User: The target is a DUF427 domain-containing protein.

Target sequence: MSEGHRITVEPSSARVRVVHGELLLAESERALVLEETGCPPRYYIPAEDVRLDLLTPSDTHTVCPFKGTASYWSLPDAPDLAWAYPEPYDAVAAIKGHLCFYETDVS

Starting minibinder: NYKNMTRAERKRALRAAFREFREVHKRVKREAKRKGWTQREFYIKATYELSKLLKKHGLEGFEEPHFLNENHLMIFSEDGPEELRL

The predicted pose of the binder on its target:
């Protein structure tokens, strides 16, 4: 089994915004910042702060061996732009109920 | 580091890493079969090996692969999705 892969998840008070074109898809001051070996920091935004009504659930599912199985959401011109882990592994349990986008504005 | 690269340079580097990963993936699959690894154990090893190739090509810290199955993975970034079918 490989060692040295580390993930931390911590609350962030930074304001995060996700904008696609003219659409504000998410805005929150309650995001979790996930830092992972080999990855940029990722902001996991509480689902209640995400405009899920603007997004279409995707049939895409992927496995991260460190976090679990991800589910995805799309826009017509941005397939699979958001993901979540509905049943994250214990090590990252805090991200349950949060969505992540591959591009997030942080201030 | 990848932040000093243009989008085109990152895409070329990623594709080069993917090309090299094809042979590495074959070796990891043979090892997994021989040792009776679970799917998760296979994914951990494959991720580690791909991470080394990404670093070799200037993409350290870019993104980690996400698996649709043992022969199909994706990397999601601000550049959009890139997939590899093996």
């Amino acid at each position: 089994m490989s060692e040295g892969h580390r993930i931390t998840v911590e609350p962030s008070s930074a304001r995060v915004r996700v904008v696609h074109g003219e659409l504000l898809l998410a805005e929150s001051e309650r995001a979790l910042v996930l830092e992972e070996t080999g990855c940029p920091p990722r902001y996991y935004i509480p689902a209640e702060d995400v405009r899920l009504d603007l997004l279409t659930p995707s049939d895409t599912h992927t496995v991260c061996p460190f976090k679990g199985t991800a589910s995805y959401w799309s826009l017509p011109d941005a397939p699979d732009l958001a993901w979540a882990y509905p049943e994250p592994y214990d090590a990252v349990a805090a991200i349950k109920g949060h969505l992540c986008f591959y591009e997030t504005d942080v201030s | 580091n990848y932040k000093n690269m243009t989008r085109a340079e990152r895409k070329r580097a990623l594709r080069a890493a993917f090309r090299e990963f094809r042979e590495v993936h074959k070796r990891v699959k043979r090892e997994a079969k021989r040792k009776g690894w679970t799917q998760r154990e296979f994914y951990i090893k494959a991720t580690y090996e791909l991470s080394k190739l990404l670093k070799k090509h200037g993409l350290e810290g870019f993104e980690e692969p996400h698996f649709l199955n043992e022969n199909h993975l994706m990397i999601f970034s601000e550049d959009g999705p890139e997939e590899l079918r093996l």

Advisor: All structures and effects on binding here are a prediction model's presumably reasonable guesses, not measurements.

User: What happens on changing binder isoleucine 44 to leucine and phenylalanine 67 to leucine?

Advisor: Ile44, in the second helix, rests against target Pro65 and Phe66, while Phe67, in the first strand, shares a backbone hydrogen bond with target Val63. The design scores below the start, which remains the template for further edits. It has no reliable pose, so contacts cannot explain why.

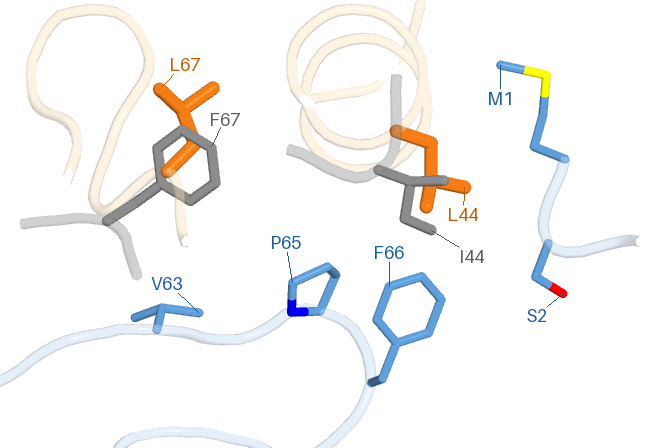
Isoleucine 44 to leucine and phenylalanine 67 to leucine, old side chains gray and new orange, with target Met1, Ser2, Val63, Pro65 and Phe66 in blue. The close-ups each come from a single predicted structure, whose polar contacts are dashed; some don't hold up in repeat predictions, and the text doesn't count them.

User: And tyrosine 43 to valine with phenylalanine 62 to glutamine?

Advisor: Helical Tyr43 lies against target Val63 and Pro65, and loop residue Phe62 grazes target Gly38 and Pro40. Predicted affinity falls. The binder's placement is uncertain, and neither edit can be singled out.

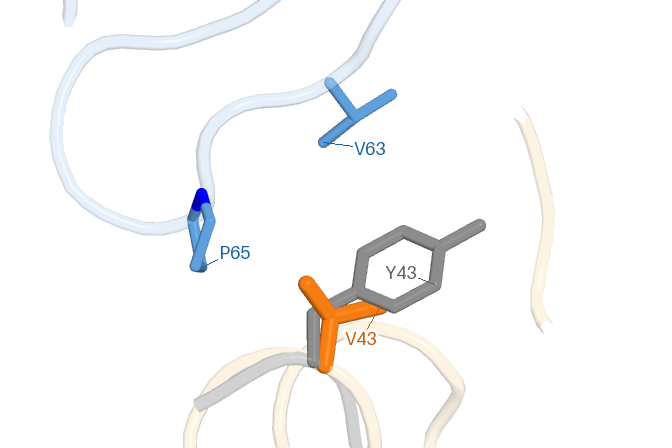
Tyrosine 43 to valine, overlaid on the template's pose beside target Val63 and Pro65.

User: What about phenylalanine 76 to histidine?

Advisor: Phe76, in the second strand, contacts target Tyr72, and its backbone hydrogen-bonds to target Arg42. This design scores far above the template and replaces it. His76 lacks that bond but nestles among target Tyr72, Trp83 and Tyr102, whose polar groups may suit a smaller, polar ring. Elsewhere, binder Gly61 gains a backbone hydrogen bond with target Gly38, binder Glu64 a salt bridge with target Arg42, and binder Met74 contact with target Tyr72.

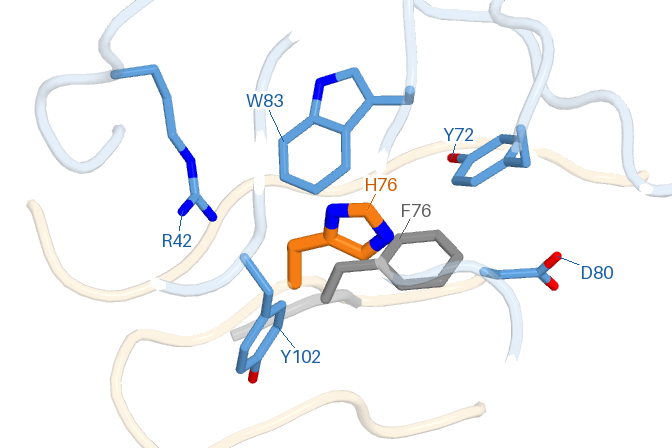
Phenylalanine 76 to histidine, with target Arg42, Tyr72, Trp83 and Tyr102.

User: Tyrosine 43 to phenylalanine, plus glutamate 60 to arginine?

Advisor: Tyr43 covers target Val63 and Pro65, while Glu60, in a loop, brushes target Gly38. Predicted affinity falls sharply. Phe43 keeps both contacts and Arg60 lies along target Gly38, Cys39 and Pro40, but binder Gly61 loses its backbone bond and binder Glu78 leaves target Pro40. Either the missing hydroxyl or a disturbed loop could be responsible.

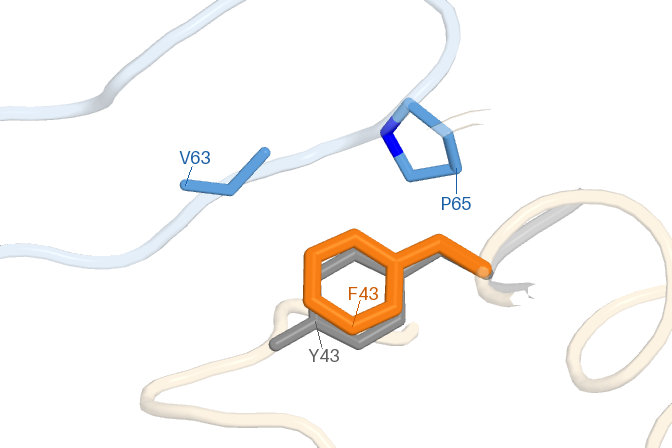
Tyrosine 43 to phenylalanine, with target Val63 and Pro65.

User: How about glutamate 63 to alanine and glutamate 78 to valine?

Advisor: Glu63, in the first strand, skims target Gly38, Cys39 and Pro40, and loop residue Glu78 leans on that proline. The pair is predicted to strengthen binding and is carried forward. Both new residues keep those contacts, and binder His76 recovers the backbone bond to target Arg42. Nonpolar side chains plausibly suit this uncharged patch better than carboxylates.

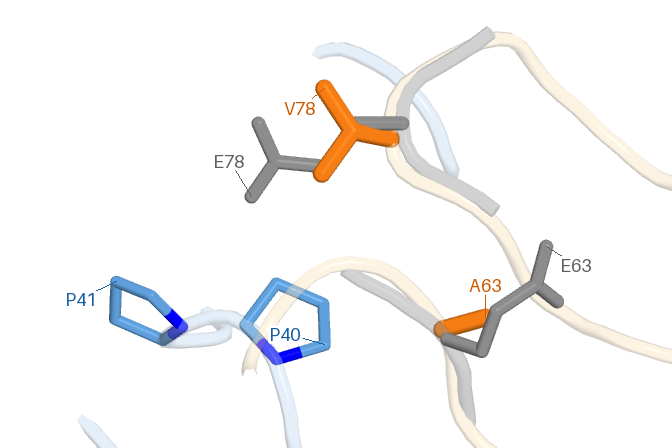
Glutamate 63 to alanine and glutamate 78 to valine, with target Pro40 and Pro41.

User: Tyrosine 48 to phenylalanine with proline 81 to aspartate?

Advisor: Helical Tyr48 lightly touches target Met1 and Glu3, and Pro81, in the third strand, sits against target Tyr102. The design scores below the template, although Phe48 reaches target His5 and Phe66 and Asp81 adds a hydrogen bond to Tyr102. Losing proline's rigidity may outweigh these gains, but the edits are not separated.

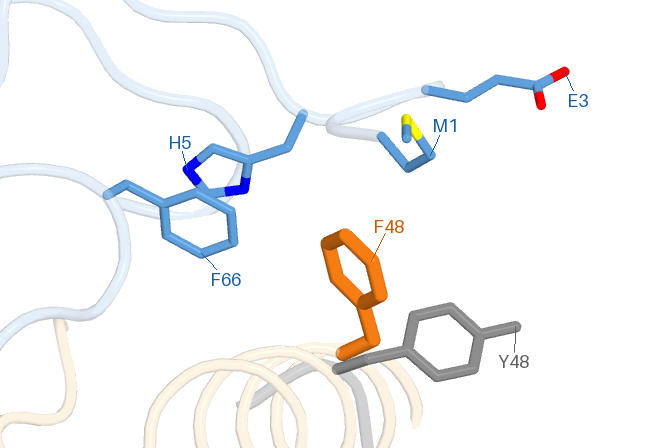
Tyrosine 48 to phenylalanine, with target Met1, Glu3, His5 and Phe66.

User: What does leucine 68 to valine do?

Advisor: Leu68, in the first strand, contacts target Thr62. Predicted affinity is about unchanged, and the template stays. Val68 only grazes target His61 and Thr62, suggesting that leucine's extra reach contributes little.

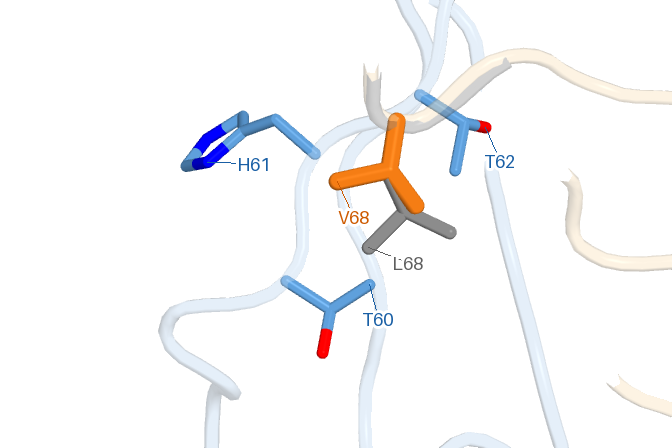
Leucine 68 to valine, with target Thr60, His61 and Thr62.

User: And proline 81 to leucine?

Advisor: Pro81 rests on target Tyr102. The edit is predicted to weaken binding. Leu81 meets target Asp80 instead, and binder His76 loses its backbone bond to target Arg42. Since the aspartate design also drops, proline may be holding this region in a favorable shape.

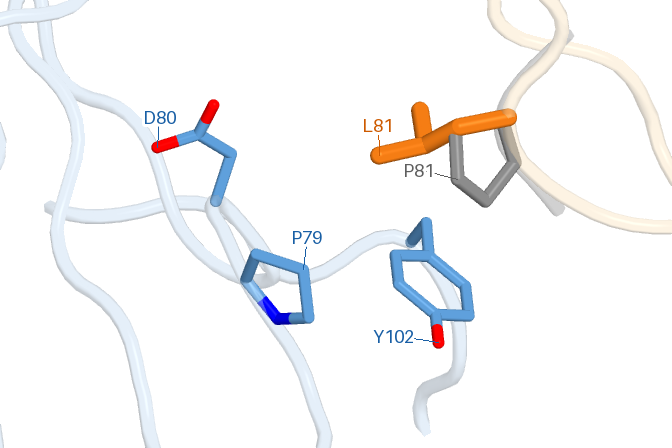
Proline 81 to leucine, with target Pro79, Asp80 and Tyr102.

User: Histidine 66 to methionine together with phenylalanine 67 to valine?

Advisor: In the template's first strand, His66 touches target Thr62 and hydrogen-bonds to target Tyr85, while Phe67 pairs with target Val63 and now covers target Pro65. Predicted affinity falls. Met66 contacts target Thr62 and Cys64 without the hydrogen bond, and Val67 keeps only the backbone pairing. Binder Glu64 also loses its salt bridge to target Arg42. Any of these losses could contribute.

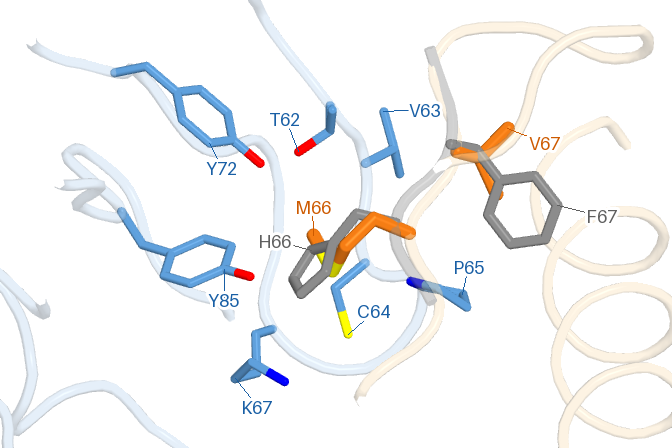
Histidine 66 to methionine and phenylalanine 67 to valine, with target Thr62, Val63, Cys64, Pro65 and Tyr85.

User: What about binder proline 65 to isoleucine and methionine 74 to arginine?

Advisor: The binder's Pro65, in the first strand, has no consistent partner, and Met74, in the second, touches target Tyr72. The design scores above the template and takes its place. Ile65 brushes target Val63 and Cys64, Arg74 forms a salt bridge with target Asp80, and binder His66 gains a hydrogen bond to target Thr62. The charge pairing may help, as may a more regular strand without proline.

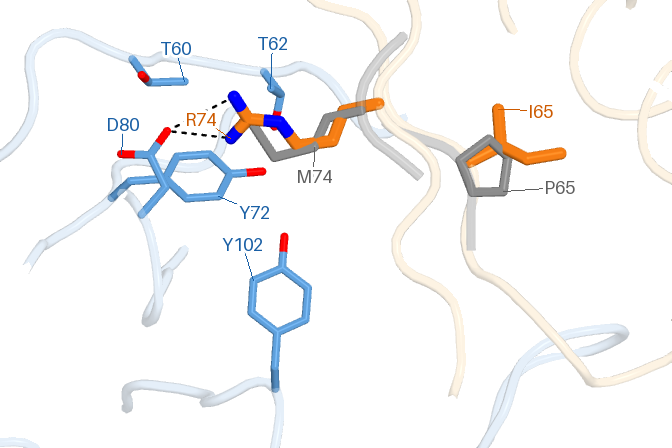
Methionine 74 to arginine and proline 65 to isoleucine, with target Thr62, Tyr72 and Asp80.

User: Serine 51 to asparagine and glutamate 83 to aspartate?

Advisor: Neither helical Ser51 nor third-strand Glu83 steadily touches the target. The design scores about level with the template, which is kept. The replacements find no partners either, probably explaining the indifference despite some shifted contacts at binder Glu64.

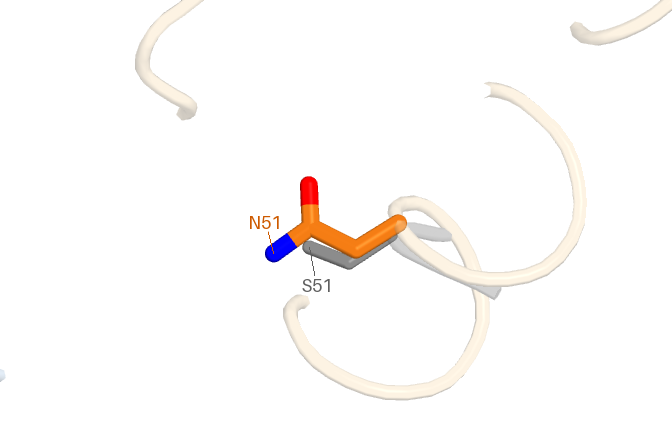
Serine 51 to asparagine, with no target residue near enough to show.

User: How does alanine 63 to glutamine fare?

Advisor: Ala63 just reaches target Gly38, Cys39 and Pro40. Predicted affinity falls. Gln63 makes the same light contacts, so these offer no explanation, though the earlier design replacing glutamate also fits a preference for something small and nonpolar.

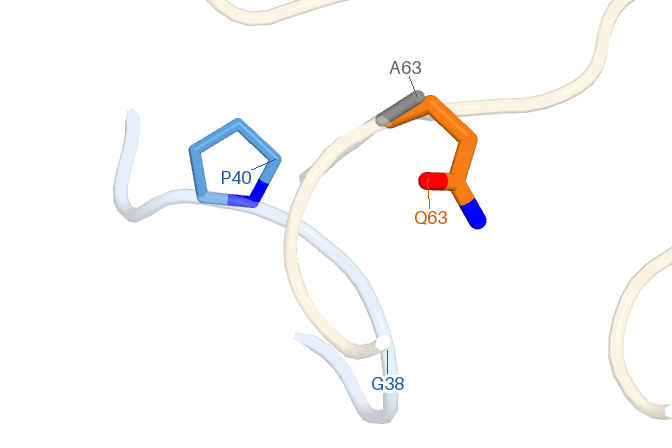
Alanine 63 to glutamine, with target Gly38 and Pro40.

User: Asparagine 1 to glutamine with tryptophan 37 to leucine?

Advisor: Both are loop residues without lasting target contacts. Predicted binding holds roughly steady, and the edits are not retained. Gln1 and Leu37 likewise stay out of the interface, which is presumably why.

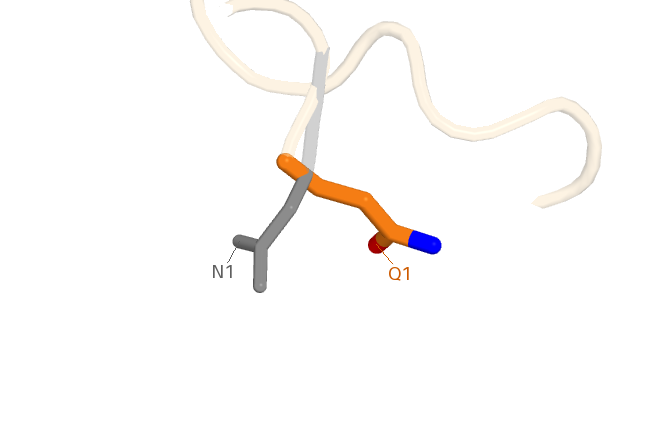
Asparagine 1 to glutamine, with no target residue close enough to draw.

User: What about phenylalanine 67 to isoleucine?

Advisor: Phe67 bonds to the backbone of target Val63 and leans on target Pro65. This edit is predicted to weaken binding greatly. Ile67 preserves the backbone bond but loses the proline contact, and binder His66 loses its hydrogen bond to target Thr62. Aromatic rings stack well against proline, which an aliphatic side chain probably cannot match here.

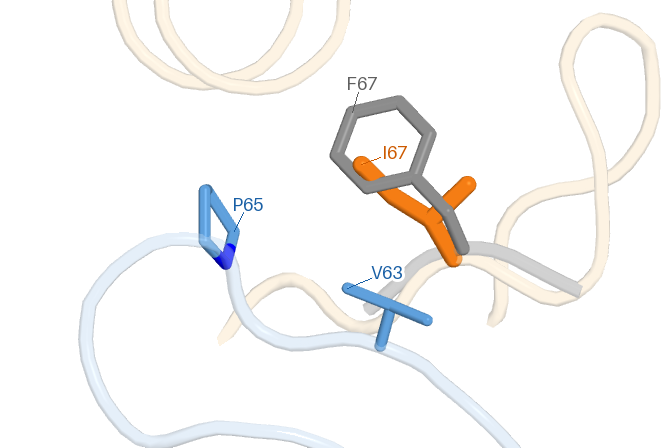
Phenylalanine 67 to isoleucine, with target Val63 and Pro65.

User: And phenylalanine 67 to leucine with proline 81 to aspartate?

Advisor: Phe67 engages target Val63 and Pro65, and Pro81 meets target Tyr102. The design scores far below the template. Leu67 retains only the backbone bond, and Asp81 hardly reaches Tyr102. Both edits may cost something, as other single substitutions at each position also score below their templates.

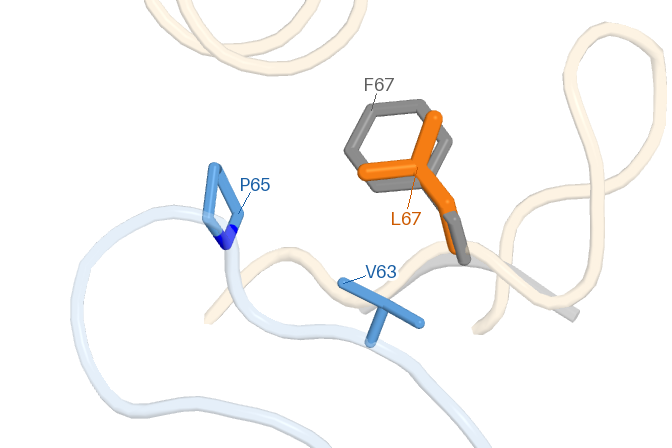
Phenylalanine 67 to leucine, with target Val63 and Pro65.

User: Leucine 68 to valine plus serine 77 to threonine?

Advisor: Leu68 lies against target Thr62, and Ser77, in the second strand, skims target Arg42. Predicted affinity stays about the same, so the template stands. Val68 brushes target His61 and Thr62, and Thr77 brushes target Arg42 and Tyr102. Both positions seem peripheral enough to tolerate conservative edits.

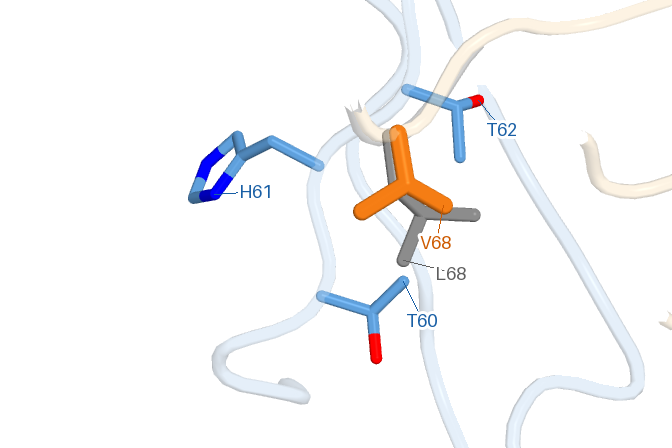
Leucine 68 to valine, beside target Thr60, His61 and Thr62.

User: Which design is best overall?

Advisor: The current template, which scores far above the start and has a confidently predicted interface. It carries Ala63, Ile65, Arg74, His76 and Val78.

Its sequence: NYKNMTRAERKRALRAAFREFREVHKRVKREAKRKGWTQREFYIKATYELSKLLKKHGLEGFAEIHFLNENHLRIHSVDGPEELRL

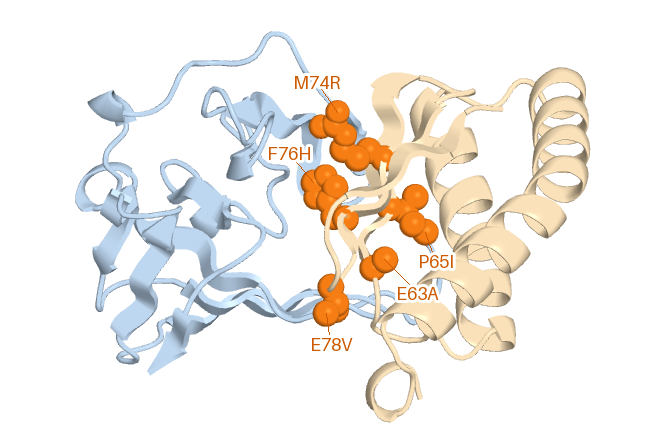
The whole final complex, target pale blue and binder pale orange, with side chains that differ from the start as orange spheres.

User: What does this target want from a binder?

Advisor: The predictions most clearly favor two binder residues. One is histidine at 76, which in the best design sits among target Tyr72, Trp83 and Tyr102 and hydrogen-bonds to both tyrosines. The other is phenylalanine at 67, lying against target Pro65 while its backbone pairs with target Val63.

Around them, binder Arg40 hydrogen-bonds to the backbone of target Pro65, and binder Tyr43, Ile44 and Thr47 cover the target's nonpolar Val63, Pro65 and Phe66. Binder Gly61, Glu64 and His66 make polar links to target Gly38, Arg42 and Thr62, respectively. The predictions also favor a small alanine at binder position 63 and proline at 81. Arginine at 74 facing target Asp80, isoleucine at 65, and valine at 78 on target Pro40 have support only from paired edits.

They disfavor aliphatic replacements at 67, glutamine at 63 and losing proline at 81, and, less certainly, replacing binder Tyr43. The edits tried at binder positions 1, 37, 51, 68, 77 and 83 make little predicted difference.